# Editing a minibinder against alpha-1,3-galactosidase B

The target was alpha-1,3-galactosidase B from Bacteroides, possibly a single domain of it.

Target sequence: MNDQEAFGIENLTWTPEVYFAYNTIRNNRARGSLFSTPRKTVVEHNLFDHTSGTAILLCGDCNGWYETGSCREVIIRHNRFVNALTNMFQFTNAVISIYPEIPDLAHQVKYFHGGKPGAIQITDNEFETFDLPILYAKSVDGLVFKRNRIHTNTDYKPFHWNQNCFLLEKVNRVEIAE

Starting binder: GETYRLEIEYIDKRGRTRRVIFTVPADGRNTWVVFLDANEDSELKVKLTDEQGNEFETRYIRL

Backbone model:
């Protein structure tokens, strides 16, 4: 039996902080935006309008490790999300997707994203949607979803097979509140 | 620099302190995968340096 385990090593020296604010992302064919820095990311005061897939993707590639790594601190606040998920594309299909590629989630000892209370915060946003989920999260330690307003509509036929507002797989230290 | 020196100290599955050194490509990537017989509870002490000895800030994750 192989007694070695795989470890990902990241050089953080030149990774940027991200401030993504006051943008309009409209009628995108695929994902609205993708963020992958371990530094602080703030996404605020944006309009994501009719993105075909997920409006925001936090990804990661545990199979290869050389394209994207873990997010450690992400703040998503004061945005409007309008009718994302008008068509289905790769990865998870939620308005906001935290979706690392992990070969064996059941045997992963640590969490891929986060690492502290409130590491990923989704607060004070407005969601107007014909489909669900609002949030898909996989392998996260420290997740807050609160003070968001969720309004459903019938503008399109729901495409996603899942009717739950939240889909969480291997998530620790989670707070979901009004 | 063309390569980085990746030095890792850890506790192996027999409880011994091990120190291993890898030479890893500096070809624009900032991530690498290594395989270690680390104890399940072992932390890794990671040191990544260029050919001039400049030390980088690092993070690791058990995959």
């Amino acid at each position: 039996m192989n007694d070695q385990e795989a470890f990902g090593i990241e050089n953080l020296t030149w990774t940027p902080e991200v401030y993504f604010a006051y943008n309009t992302i409209r009628n995108n064919r695929a994902r609205g935006s993708l963020f992958s820095t371990p530094r602080k990311t703030v996404v605020e005061h944006n309009l994501f309008d009719h993105t075909s897939g997920t409006a925001i993707l936090l990804c990661g590639d545990c199979n290869g490790w050389y394209e994207t790594g873990s997010c450690r601190e992400v703040i998503i606040r004061h945005n409007r999300f309008v009718n994302a998920l008008t068509n289905m594309f790769q990865f998870t299909n939620a308005v906001i997707s935290i979706y690392p590629e992990i070969p064996d989630l059941a045997h992963q000892v640590k969490y891929f994203h986060g690492g502290k209370p409130g590491a990923i915060q989704i607060t004070d946003n407005e969601f107007e949607t014909f489909d669900l989920p609002i949030l898909y999260a996989k392998s996260v330690d420290g997740l807050v979803f609160k003070r968001n307003r969720i309004h459903t509509n019938t503008d399109y036929k729901p495409f996603h097979w899942n009717q739950n507002c939240f889909l969480l797989e291997k998530v620790n230290r989670v707070e979901i509140a009004e | 620099g063309e390569t980085y020196r990746l030095e890792i100290e850890y506790i192996d599955k027999r409880g011994r302190t091990r120190r291993v050194i890898f030479t890893v490509p500096a070809d624009g990537r900032n991530t690498w995968v290594v395989f270690l017989d680390a104890n399940e509870d072992s932390e890794l002490k990671v040191k990544l340096t260029d050919e001039q000895g400049n030390e980088f800030e690092t993070r690791y994750i058990r995959l």

All structures and outcomes here were computed, and none was checked by experiment.

## 1. p.Ile61Met

Ile61, in the binder's fifth strand, made a backbone hydrogen bond with target Gly8 and rested against Phe112. Predicted binding was essentially unaffected by the edit. Methionine kept both contacts, suggesting that either hydrophobic side chain could serve. The starting design remained the baseline.

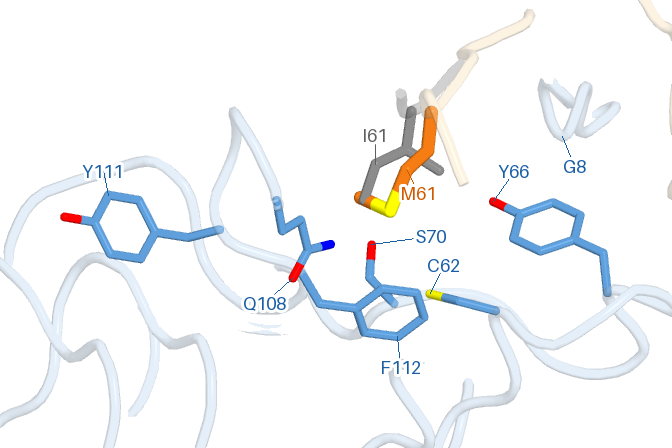
The p.Ile61Met edit near target Gly8 and Phe112, with the old side chain gray, the new one orange and target residues blue. In every panel, a dashed line is a polar contact in that particular model; the discussion ignores those that don't recur across predictions.

## 2. p.Arg59Ile

Binder Arg59, on the same strand, paired its backbone with target Glu10 and touched Leu12 and Arg72, bringing two positive charges close. Introducing isoleucine was predicted to leave binding intact. The contacts survived and the like-charge pairing vanished, so repulsion was probably costing little. The baseline stayed.

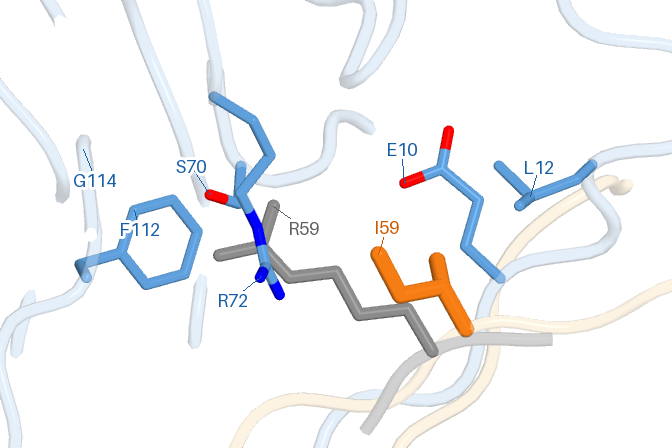
The p.Arg59Ile edit near target Glu10, Leu12 and Arg72.

## 3. p.Lys13Leu

Lys13, in a binder loop, lay against target Asp3. Our model suggested that leucine did not affect recognition of the target. It also touched Asp3, so a positive charge seemed dispensable here. The edit was not kept.

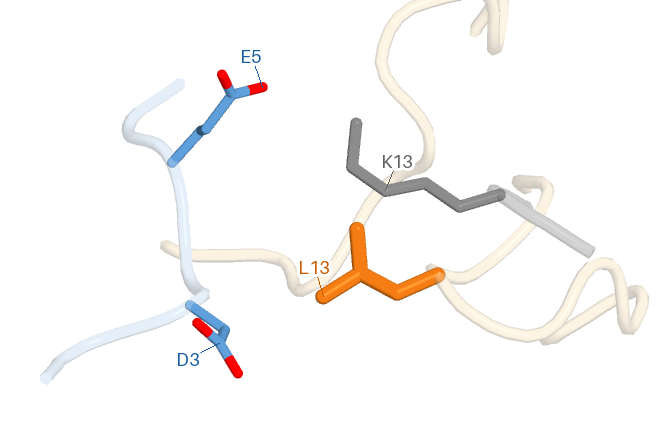
The p.Lys13Leu edit near target Asp3 and Glu5.

## 4. p.Arg29Glu

Binder loop residue Arg29 had no lasting contact with the target. The takeaway for this edit was that predicted binding deteriorated. The candidate could not be placed reliably on the target and was dropped. A new negative charge may have been unwelcome near acidic target residues such as Glu10, though no contacts established this.

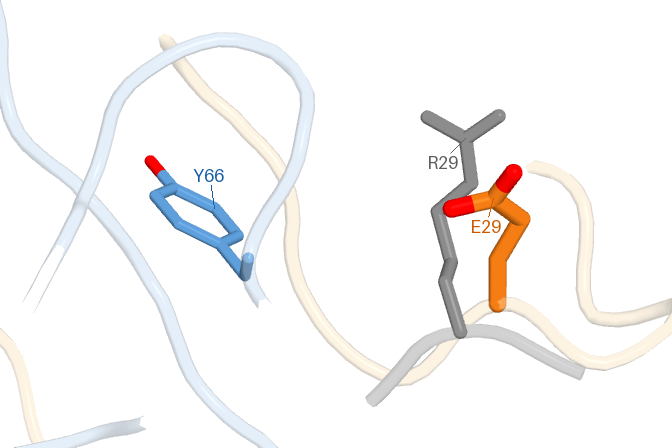
The p.Arg29Glu edit near target Tyr66.

## 5. p.Asn30His

Asn30, next along the binder loop, touched target Asn11 and hydrogen-bonded to it through both backbone and side chain. The prediction for histidine was a probable wash. It retained the backbone bond and exchanged the other Asn11 contacts for packing on target Trp14, apparently an even trade. The baseline was unchanged.

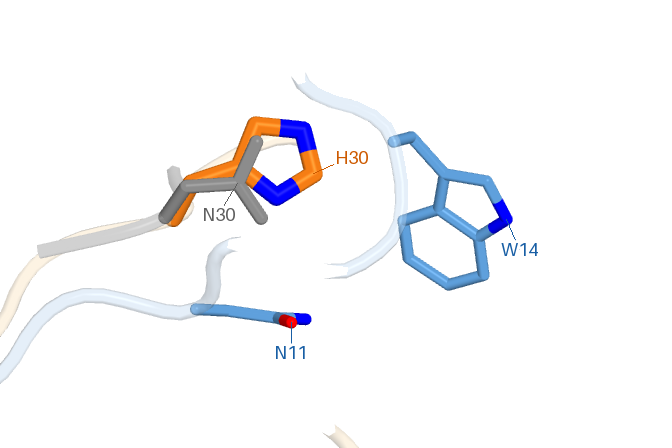
The p.Asn30His edit near target Asn11 and Trp14.

## 6. p.Thr31Leu

Thr31, in the binder's third strand, leaned on target Glu10. With leucine there, computed binding was about the same. The larger side chain also reached target Gly8, Cys62, Tyr66 and Thr68, yet this wider footprint brought no evident benefit. The edit was set aside.

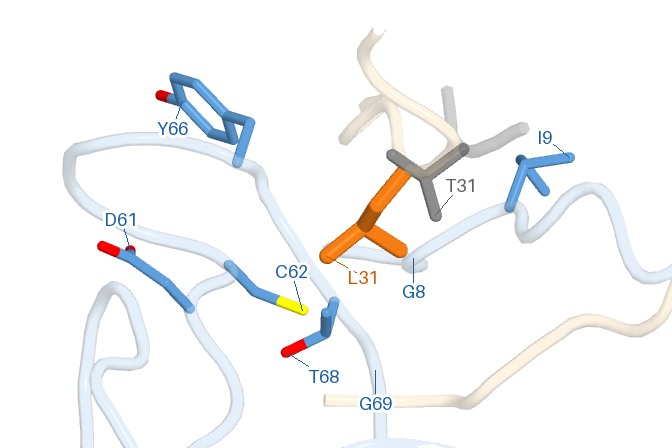
The p.Thr31Leu edit near target Gly8, Cys62, Tyr66 and Thr68.

## 7. p.Arg59Gln

This candidate replaced binder Arg59, which contacted target Glu10, Leu12 and Arg72. Introducing glutamine was expected to leave binding much as it was. It kept the backbone pairing and Leu12 contact, added a hydrogen bond to Glu10 and no longer touched Arg72. As with isoleucine, the backbone seemed to matter more than the side chain, and the baseline stood.

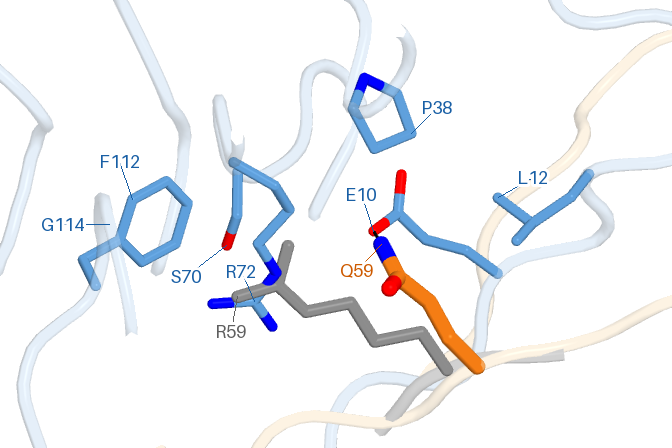
The p.Arg59Gln edit near target Glu10, Leu12 and Arg72.

## 8. p.Arg62Trp

Arg62, near the binder's C-terminus, formed a salt bridge with target Glu5 and lay against Phe7. Our model suggested that tryptophan greatly enhanced recognition of the target.

Trp62 hydrogen-bonded to target Glu5 and packed against Glu5, Phe7, Val109 and Lys110, while its backbone bonded to Gln108. Elsewhere, binder Thr31 and Val33 gained contact with target Cys62. The broad indole ring probably anchored the binder's tail to the loop around target Lys110, more than repaying the lost salt bridge, since exposed ion pairs often contribute little in water. This candidate became the baseline.

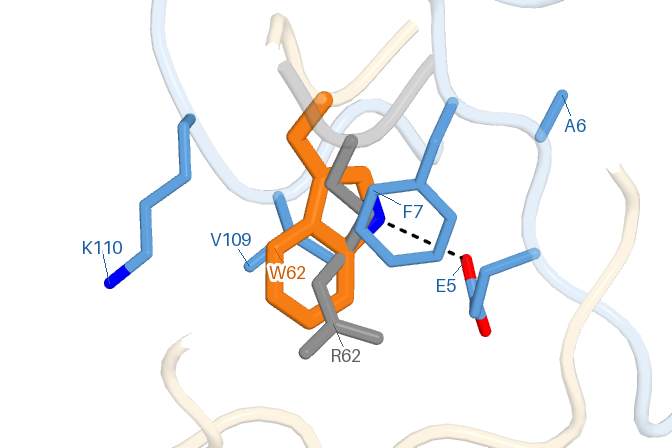
The p.Arg62Trp edit near target Glu5, Phe7, Val109 and Lys110.

## 9. p.Leu36Tyr/p.Leu44Ile

Binder Leu36, in the third strand, paired its backbone with target Glu5, and both it and loop residue Leu44 packed against target Phe7. The takeaway for these edits was that modelled binding deteriorated.

Both replacements kept those contacts. Binder Lys13 gained a salt bridge with target Asp3, but binder Leu6 left target Ile9 and Trp62 lost its bond to Glu5. Reshaping the hydrophobic cluster around Phe7 may have worsened its fit, though neither edit could be blamed alone. Both were discarded.

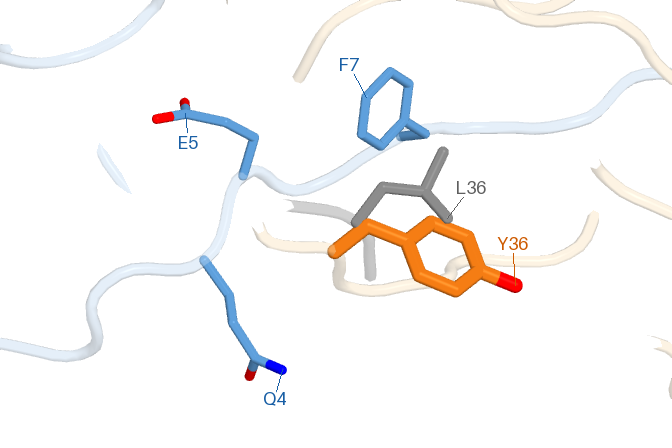
The p.Leu36Tyr edit near target Gln4, Glu5 and Phe7.

## 10. p.Asn30Trp

In the current baseline, binder Asn30 held only its backbone bond to target Asn11. The prediction for tryptophan was a probable improvement.

Trp30 preserved that bond and reached target Thr15. Its larger ring may have supplied useful packing, although histidine's contact with Trp14 had brought no gain earlier. Binder Trp62 lost its hydrogen bond to target Glu5, suggesting that this bond was not essential. The candidate became the baseline.

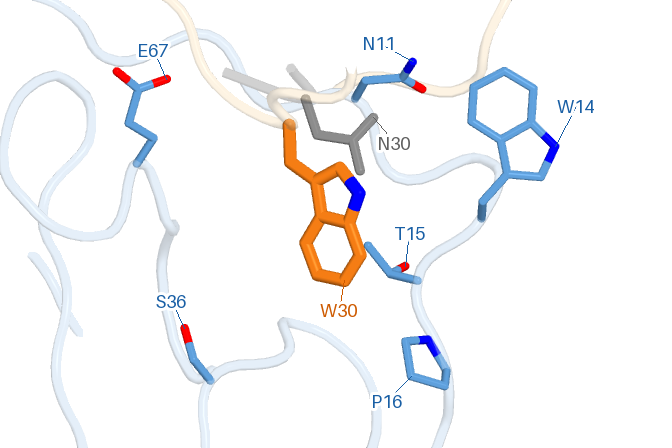
The p.Asn30Trp edit near target Asn11, Trp14 and Thr15.

## 11. p.Phe56Ile

Phe56, in a binder loop, nestled against target Asn11, Thr13 and Trp14. With isoleucine, predicted binding suffered severely. No dependable bound arrangement emerged, and the edit was dropped. A smaller, branched side chain probably could not replace the flat aromatic face, so hydrophobicity alone appeared insufficient.

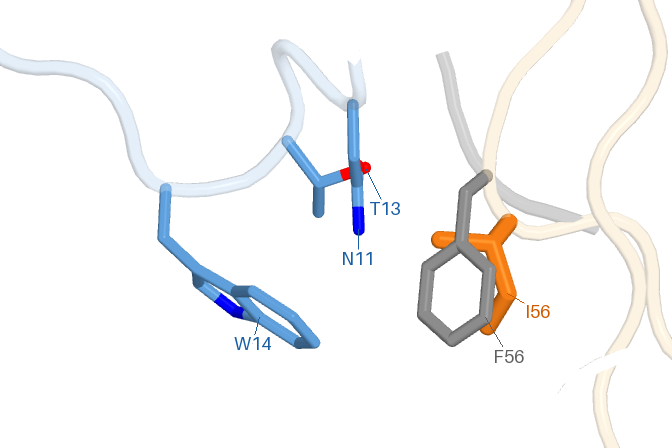
The p.Phe56Ile edit, overlaid on the baseline's pose, near target Asn11, Thr13 and Trp14.

## 12. p.Phe35Tyr/p.Tyr60Gln

Binder Phe35, in the third strand, lay against target Gln4 and Ala6. Binder Tyr60, in the fifth, touched target Phe7 and bonded through its backbone to Arg72. Introducing both edits was predicted to raise binding.

Tyr35 kept its predecessor's contacts, while Gln60 kept the Arg72 bond but left Phe7. Binder Lys13 gained a hydrogen bond to the backbone of target Asp3, and binder Arg29 gained one to target Tyr66. Against that, binder Trp62 stopped packing on target Glu5 and Phe7, Val34 left Ile9, and binder Glu40 approached the like-charged Glu5. These mixed shifts did not clearly explain the gain, and neither edit was tested alone. Both entered the baseline.

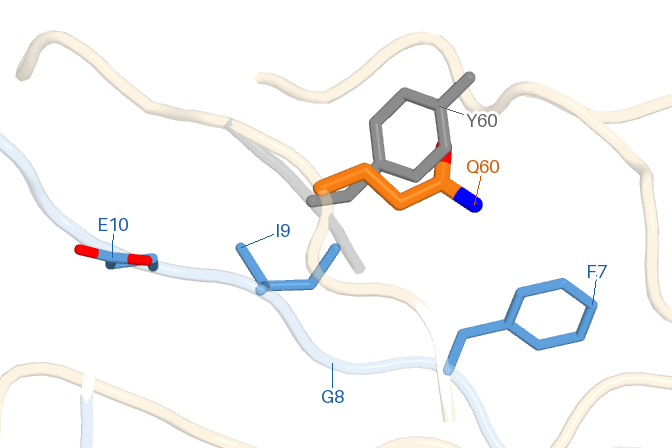
The p.Tyr60Gln edit near target Phe7, Gly8, Ile9 and Glu10.

## 13. p.Leu6Tyr/p.Leu44Trp

Leu6, in the binder's first strand, touched target Ile9, while binder Leu44 touched target Phe7. Our model suggested that these edits strongly hindered recognition of the target.

Tyr6 still met Ile9, and Trp44 spanned Phe7 and Ile9. Binder Val34 gained contact with both, but binder Ser42, Val46 and Trp32 lost packing on target Phe7, Ile9 and Asn11, respectively. Together, the bulky rings may have distorted a closely fitted cluster. Neither was carried forward.

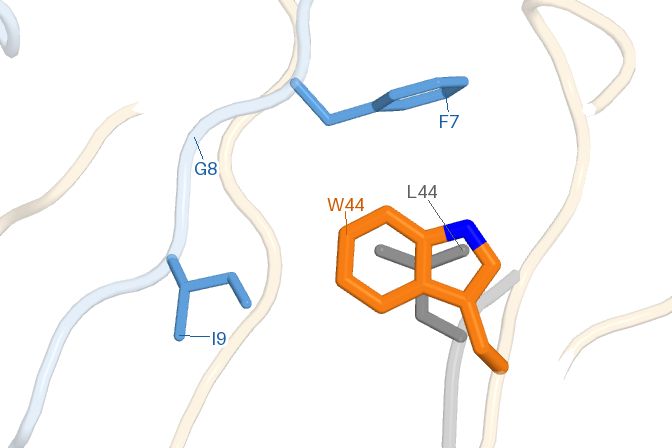
The p.Leu44Trp edit near target Phe7, Gly8 and Ile9.

## 14. p.Arg59Lys

Binder Arg59 still paired with target Glu10 and touched Leu12 and Arg72. The takeaway for lysine was that predicted binding held steady. It reproduced those contacts, including the like charge beside Arg72, in keeping with this position's apparent tolerance. The baseline retained arginine.

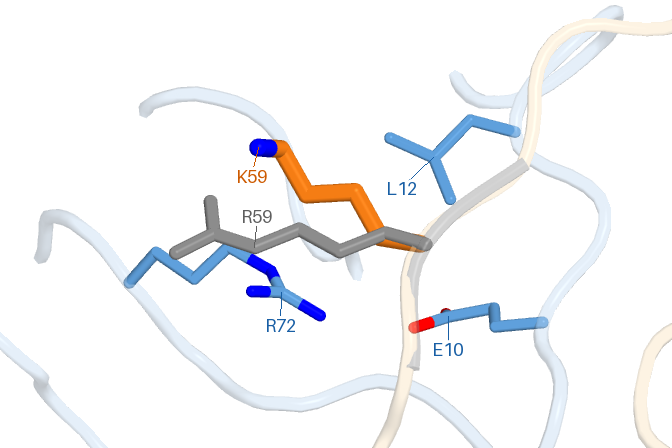
The p.Arg59Lys edit near target Glu10, Leu12 and Arg72.

## 15. p.Trp30Asn/p.Arg59Lys

Binder Trp30 now packed on target Glu10 and hydrogen-bonded to Thr68, besides its backbone bond with Asn11. Binder Arg59 contacted target Glu10, Leu12 and Arg72. The prediction for the pair of edits was a probable wash. Asn30 kept only the backbone bond, and Lys59 mirrored arginine. Losing the ring seemed to cost little, and the baseline stayed.

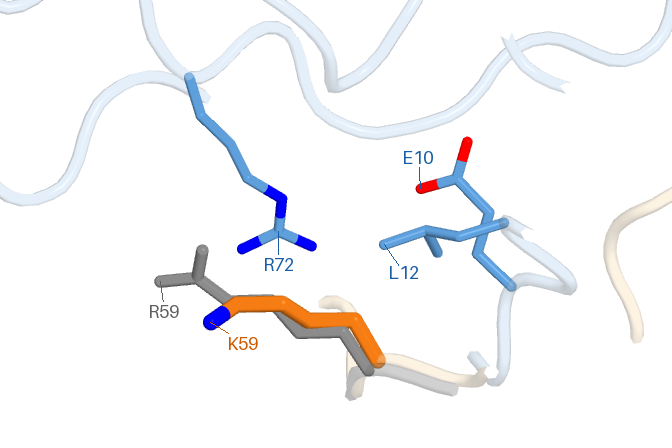
The p.Arg59Lys edit of this pair near target Glu10, Leu12 and Arg72.

## 16. p.Trp30Asn

This candidate changed only binder Trp30, which contacted target Glu10, Asn11 and Thr68. Computed binding was largely unaffected. Asparagine again retained just the backbone bond to Asn11. Tryptophan's earlier advantage may therefore have depended on the surrounding design, which had since changed at positions 35 and 60. The baseline kept Trp30.

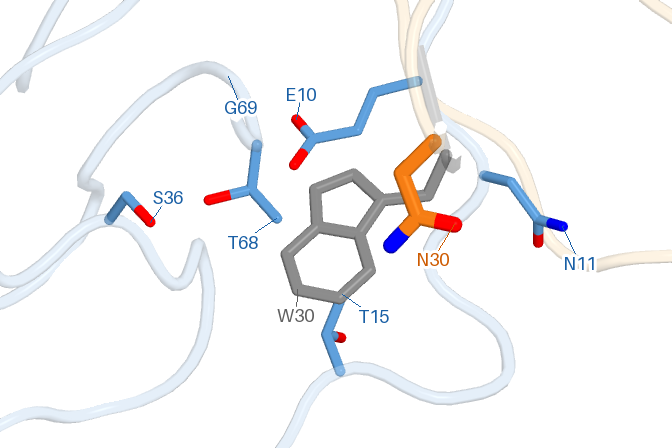
The p.Trp30Asn edit near target Glu10, Asn11 and Thr68.

## The best design and what the target favored

The best design came from candidate 12 and carried p.Asn30Trp/p.Phe35Tyr/p.Tyr60Gln/p.Arg62Trp. Its interface was modelled with confidence, and its predicted binding was far better than the starting design's.

Final binder: GETYRLEIEYIDKRGRTRRVIFTVPADGRWTWVVYLDANEDSELKVKLTDEQGNEFETRQIWL

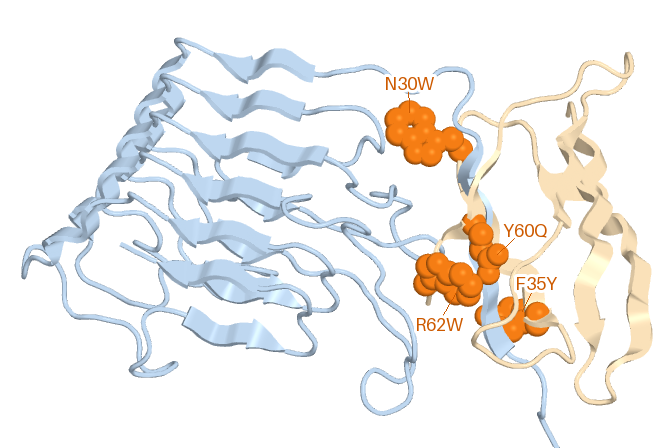
The whole final complex, with the target pale blue, the binder pale orange and side chains that differ from the start as orange spheres.

The predictions favored a binder that gripped the target's Glu5 to Leu12 segment from both sides through backbone hydrogen bonds, using binder positions 30, 32, 34 and 36 on one side and 57, 59 and 61 on the other. Binder Leu6, Ile8, Leu36, Leu44 and Val46 supplied aliphatic packing around target Phe7 and Ile9, and Glu57 formed a salt bridge with target Arg39.

The clearest side-chain preferences were aromatic: tryptophan at binder position 62, against the target's Gln108 to Lys110 loop, and phenylalanine at 56, against target Asn11, Thr13 and Trp14. Tyr35 and Gln60 were favored as a pair, while Trp30 helped in only one setting. Binder positions 13, 31, 59 and 61 tolerated the replacements tried.

The predictions argued against an acidic residue at binder position 29, against giving up the ring at 56, and against the paired edits that crowded or reshaped the leucines around target Phe7 and Ile9.